Scientist: How does a nanobody grip a site that mixes greasy aromatic rings with polar side chains and exposed backbone? The target is a CdiI immunity protein domain-containing protein from Micromonosporaceae.

Target: MTNSTEFEEAFTDFVRSTGRWRDCGPESLTRRWADFVDECVRGYDRDGGDYFNDLTARDALEKALRNPGLAGFDEMRSLAAAVAMADEEFKAELRPNAFLNFPESEWWVRGIVRRAGPRLAEYLRRNFNIEIDAI

Starting nanobody: DVQLVESGGGLVQPGGSLRLSCAASGDTSYILSMGWYRQAPGKQRELVATINIAGSIKYADSVKGRFTISRDNAKNTVYLQMNSLRPEDTAVYYCNALRITQGGKERDYWGQGTLVTVSS

Predicted structure:
Amino acid sequence: MTNSTEFEEAFTDFVRSTGRWRDCGPESLTRRWADFVDECVRGYDRDGGDYFNDLTARDALEKALRNPGLAGFDEMRSLAAAVAMADEEFKAELRPNAFLNFPESEWWVRGIVRRAGPRLAEYLRRNFNIEIDAI
Amino acid sequence: DVQLVESGGGLVQPGGSLRLSCAASGDTSYILSMGWYRQAPGKQRELVATINIAGSIKYADSVKGRFTISRDNAKNTVYLQMNSLRPEDTAVYYCNALRITQGGKERDYWGQGTLVTVSS
């Protein structure tokens, strides 16, 4: 019988080993992703550097979800379900395939939100010649 | 971190061609742009060409029509095809990558440079 402390430690240790130092636990990392998605639904109101940095939470979740060393914990099923719910909300906000240099498997960074606040919108226009709806 | 390794420099006669390569290794996630800069003796480093994750390309006016930048996404490698070379193209050519690091900060990474000499 696996208790939540064993899972939390194994998950956290793995995520830290990938080079991440913030929000490395299963609950905190999953919440970071869900909170970012909620921000995007309302209109992401920070700069482009912050936007790409926030996407790294989903990178970390992907690595954890694909890690065979974590697959034996039943808690990974609940985590995967929570991530899938946030993923569906985020996919609804995306124009897919804005950044073709990312592989299709990295859909969250390959796409771009269709609408955002003025700082991200200006960043995308200035740096990539991409126009989105400014809110 | 990210390491950038250039290759392909050398000595060439005016009107000749060279192809530079730059391979990125290490933590190559969130490299938003790669490109080439050059620095001739006594001058400031200047942009030559960039290509970003959206596929947008920018060239310095002095090289348009003669140089072509391209990228092999599978290899994290960027190339600079340099044709119709002139003595004024003589410089050390540096690969550059722009990456978003933890905390949302943009950071430039530079290669060691490769010397291109265009001389009779």

Colleague: It has to cover the rings while giving buried polar groups hydrogen-bond partners. Every structure and outcome here is a prediction, with no binding measured. Numbering runs sequentially along each chain, without an antibody scheme, and residues are the binder's unless assigned to the target.

Scientist: Take tyrosine in place of Leu32, threonine in place of Ile53, glycine in place of Thr101 and glutamate in place of Gly104.

Colleague: Leu32 in CDR1 and Ile53 in CDR2 both contact target Phe52 and Phe128; the CDR3 pair only graze the target. Predicted affinity falls steeply, with no reliable pose. Disturbed hydrophobic packing is one possible cause.

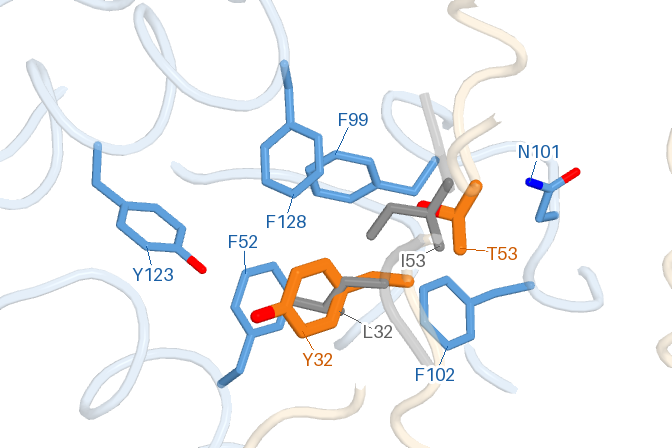
Thr53 and Tyr32 near target Phe52, Phe99 and Phe128, with old side chains gray, new ones orange and target residues blue. Only one of the repeated predictions is pictured each time, with dashes for its possible hydrogen bonds; the text goes by what most predictions agree on, which may be fewer bonds.

Scientist: What about histidine in place of Asn52 and glutamate in place of Gln102?

Colleague: Asn52 in CDR2 hydrogen-bonds to the target's Asn127 backbone and lies against its Phe128. Gln102 in CDR3 meets target Gly19 and Trp21. The design is expected to hurt badly. Its placement is uncertain, and either change could be responsible.

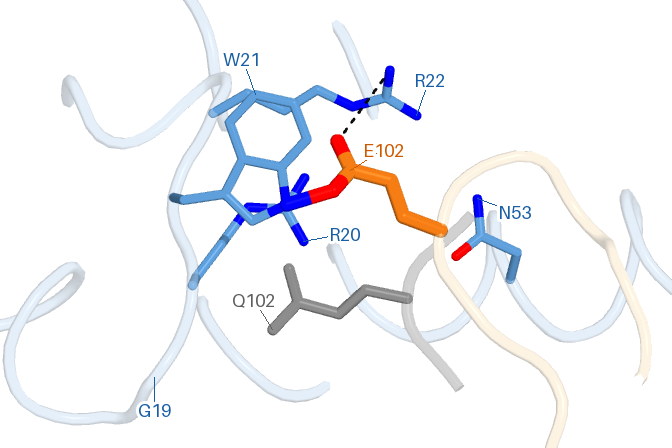
Glutamate in place of Gln102, near target Gly19 and Trp21.

Scientist: Serine in place of Leu32, with tryptophan in place of Asn52?

Colleague: Both originals touch target Phe128. The predicted effect is strongly negative, leaving no trustworthy pose. Serine may leave a gap, while tryptophan may crowd the site.

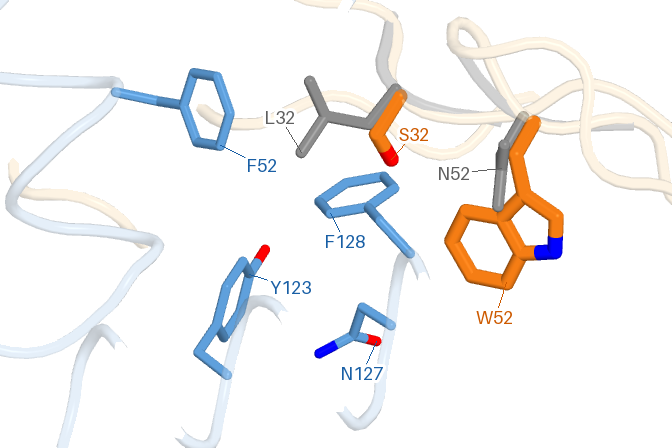
Trp52 and Ser32 near target Phe52, Asn127 and Phe128.

Scientist: Isoleucine in place of Asn52, valine in place of both Ala54 and Ser56, and lysine in place of Ile100?

Colleague: The first three border target Phe128, while Ile100 in CDR3 rests on target Phe52. This greatly underperforms in silico and finds no convincing pose. Crowding, a lost hydrogen bond or buried charge could each contribute.

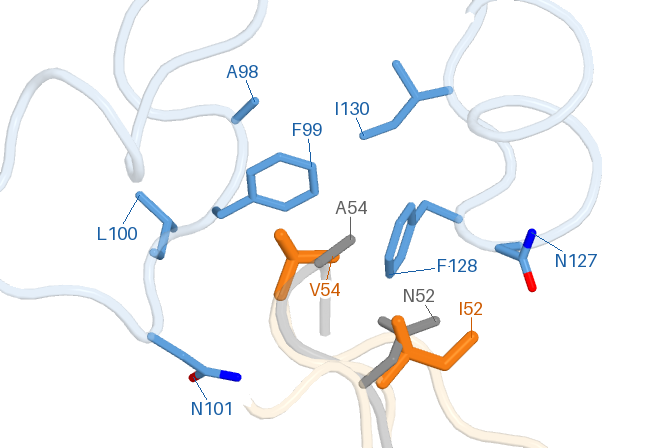
Val54 and Ile52 near target Phe99, Asn127 and Phe128.

Scientist: Phenylalanine in place of Asn52, again with glutamate in place of Gln102?

Colleague: The originals hydrogen-bond to target backbone at Asn127 and Gly19, respectively. The pair is predicted to impair binding severely, and the pose is unresolved. Phenylalanine cannot reproduce an amide's hydrogen bonding, though glutamate remains a suspect.

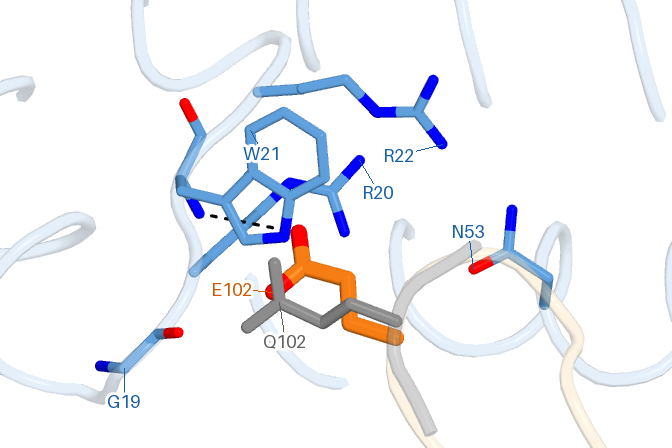
Glutamate in place of Gln102, beside target Arg20 and Trp21.

Scientist: Glycine in place of Ser56 and leucine in place of Ile57?

Colleague: In CDR2, Ser56 brushes target Phe128, and Ile57 makes no lasting contact. Predicted affinity rises, making this the incumbent. Neither new residue steadily touches the target, so contacts don't explain the gain.

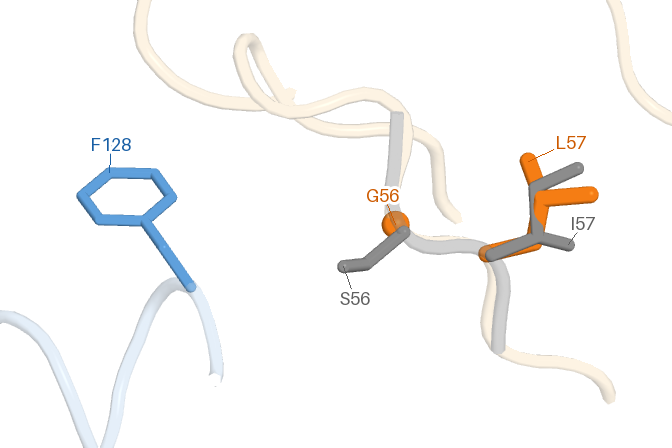
Gly56 and Leu57, with target Phe128.

Scientist: Now tryptophan in place of Tyr30, phenylalanine in place of both Asn52 and Gln102, and aspartate in place of Gly104?

Colleague: Tyr30 in CDR1 lies across target Phe52, Leu55, Thr56 and Val109 and hydrogen-bonds to its Asp59. Asn52 and Gln102 also make hydrogen bonds, and Gly104 skims target Asp50. Predicted affinity falls far below the incumbent's, without a dependable pose. Several polar contacts may be lost together.

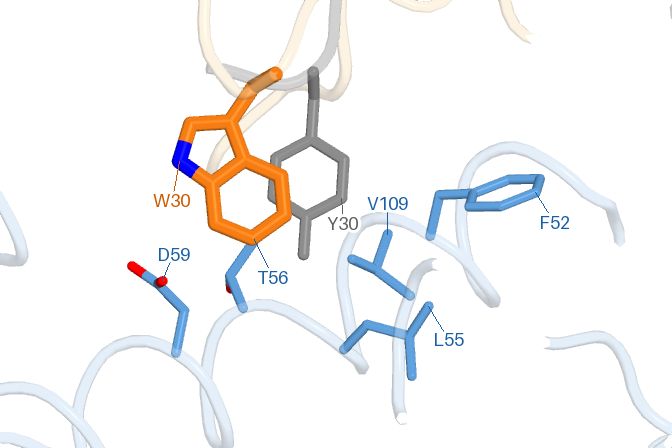
Tryptophan in place of Tyr30, near target Phe52, Leu55 and Asp59.

Scientist: Methionine in place of Ile53 and leucine in place of Gly103?

Colleague: Ile53 nestles among target Phe52, Phe99, Phe102 and Phe128; Gly103 in CDR3 grazes target Asp50 and Asn53. The design underperforms in silico. Methionine keeps those contacts and adds a backbone bond to target Leu100, and leucine reaches target Trp21. However, Leu32 loses target Phe52, suggesting that added bulk disturbs the fit.

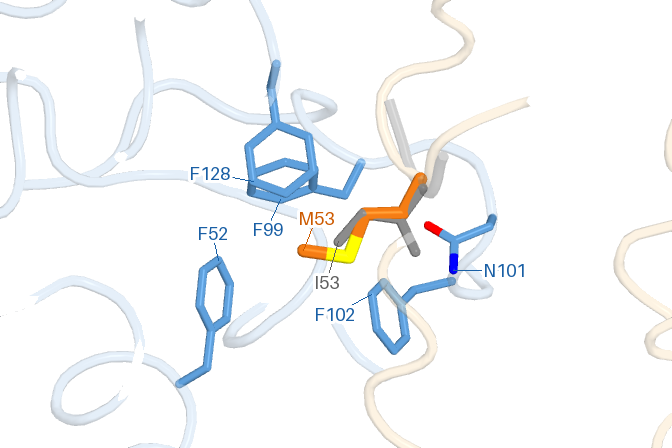
Methionine in place of Ile53, among target Phe52, Phe99, Phe102 and Phe128.

Scientist: Glutamine in place of Gly103 and aspartate in place of Gly104?

Colleague: Both glycines sit lightly by target Asp50 and Asn53. The predicted effect is strongly negative, although Gln103 reaches target Trp21 and neighboring residues gain hydrogen bonds. Contacts alone don't explain this; loop strain or repulsion from target Asp50 might.

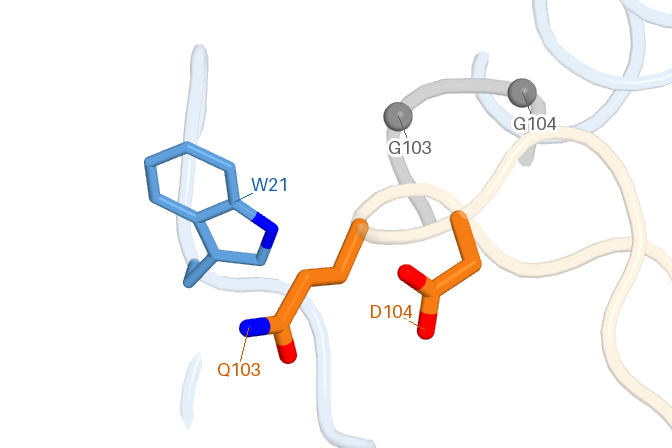
Gln103 and Asp104, with target Trp21.

Scientist: Tyrosine in place of both Asn52 and Thr101?

Colleague: Asn52 holds the target's Asn127 backbone, while Thr101 scarcely reaches target Asn53. These changes are expected to hurt greatly, and no credible pose emerges. Either ring may be too large.

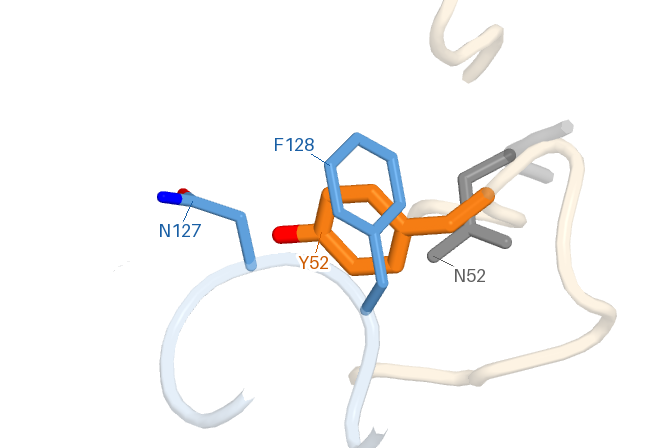
Tyrosine in place of Asn52, near target Asn127 and Phe128.

Scientist: Leucine in place of Gln102 and lysine in place of Gly104?

Colleague: Gln102 hydrogen-bonds to target Gly19 and Trp21, and Gly104 skirts target Gly49, Asp50 and Asn53. Predicted affinity falls sharply, and the pose is uncertain. Designs with either charge at 104 fare poorly, so glycine's smallness or flexibility may matter.

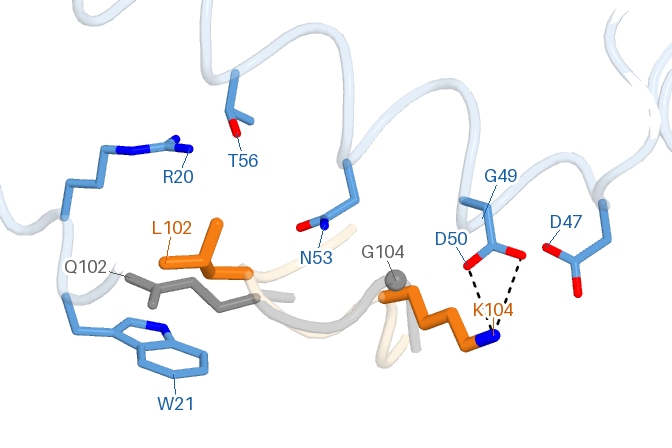
Leu102 and Lys104 near target Trp21, Asp50 and Asn53.

Scientist: Aspartate in place of Tyr30 and valine in place of Asn52?

Colleague: The originals hydrogen-bond to target Asp59 and Asn127, respectively. The design is predicted to impair binding heavily, with no settled pose. Aspartate removes a ring and may repel target Asp59, while valine lacks asparagine's amide.

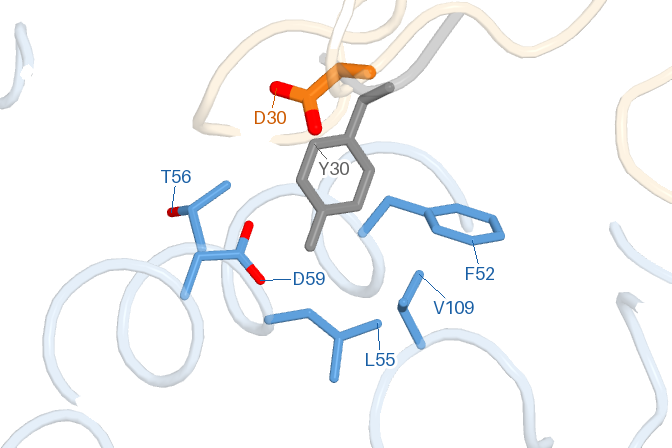
Aspartate in place of Tyr30, near target Phe52 and Asp59.

Scientist: Valine in place of Ile53 and asparagine in place of Gly56?

Colleague: Ile53 sits in the target's phenylalanine cluster, and Gly56 has no stable contact. This outperforms the incumbent in silico and replaces it. Val53 gives up target Phe52 but forms backbone bonds with target Leu100 and Asn101. Asn56 meets target Phe128, and framework Arg71 and Asn73 gain contacts with target Asn101 and Leu100, respectively. The smaller valine may let the backbones approach, though the two changes aren't separated.

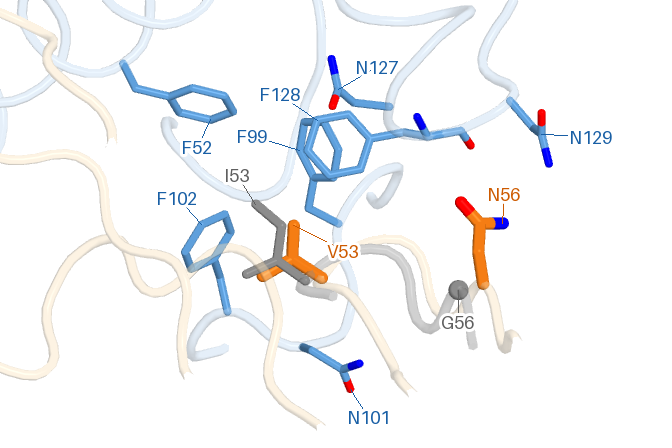
Val53 and Asn56 near target Phe99, Asn101 and Phe128.

Scientist: Arginine in place of both Gln102 and Lys105?

Colleague: Gln102 hydrogen-bonds to target Trp21; Lys105 in CDR3 has no regular partner. Predicted affinity is essentially unchanged, so the incumbent stays. Arg102 lies against that tryptophan, Arg105 makes no steady contact, and Asn73 loses its bond to target Leu100. Gains and losses may cancel.

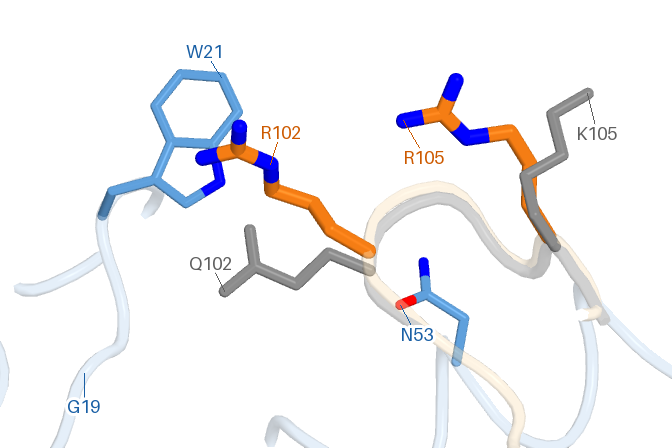
Arg102 and Arg105, with target Gly19, Trp21 and Asn53.

Scientist: Isoleucine in place of both Ala54 and Asn56?

Colleague: Both touch target Phe128, and Ala54 also meets target Phe99. The pair is expected to hurt substantially, giving no reliable pose. As with valines at these positions, branched side chains may not fit.

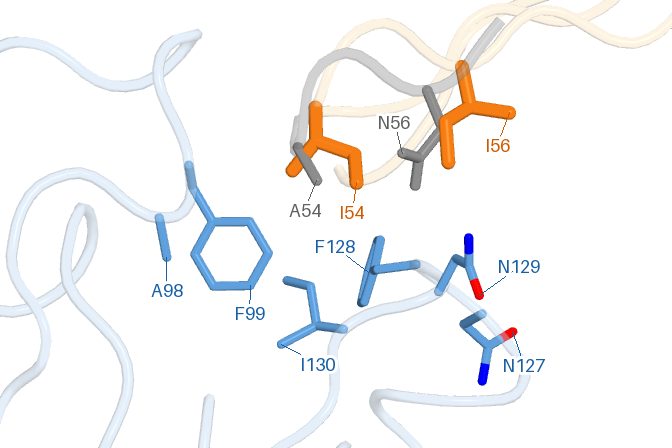
Ile54 and Ile56 near target Phe99 and Phe128.

Scientist: Isoleucine in place of Thr28, valine in place of Gly55, lysine in place of Arg99 and arginine in place of Gln102?

Colleague: Thr28 in CDR1 and Arg99 in CDR3 lack steady contacts. Gly55 in CDR2 grazes target Asn101, and Gln102 bonds to target Trp21. The predicted effect is positive, and all four are kept. Arg102 rests on that tryptophan, Val55 brushes target Leu100 and Asn101, and the others still make no lasting contact. Arg102 brings no net gain alongside Arg105, so the source of this improvement is unclear.

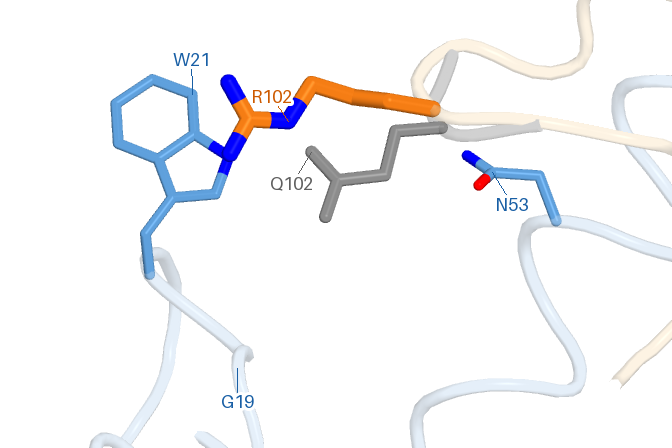
Arginine in place of Gln102, near target Gly19, Trp21 and Asn53.

Scientist: Which design is best overall?

Colleague: That last one, with a confidently modelled interface and predicted binding far better than the start's.

Final nanobody: DVQLVESGGGLVQPGGSLRLSCAASGDISYILSMGWYRQAPGKQRELVATINVAVNLKYADSVKGRFTISRDNAKNTVYLQMNSLRPEDTAVYYCNALKITRGGKERDYWGQGTLVTVSS

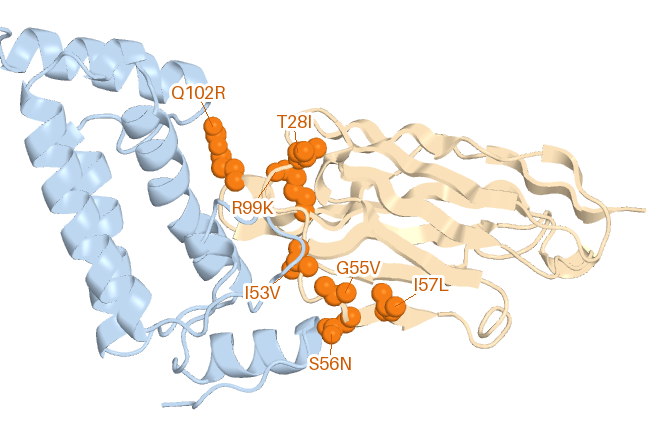
The final complex, with target pale blue, binder pale orange and side chains differing from the start as orange spheres.

Scientist: So what does this target want?

Colleague: The predictions favor hydrophobic cover for its phenylalanines: Tyr30, Leu32 and Ile100 on target Phe52, and compact Val53 and Ala54 against target Phe99 and Phe128. Polar partners surround these, with Tyr30 bonding to target Asp59, Asn52 to target Asn127, Asn73 to target Asn101 and Glu106 to target Tyr123. Glutamine or arginine at 102 suits target Trp21.

They disfavor replacing Asn52 or Tyr30, enlarging Ala54, and giving up the glycines at 103 and 104. Those changes always come with others, so each warning remains an inference.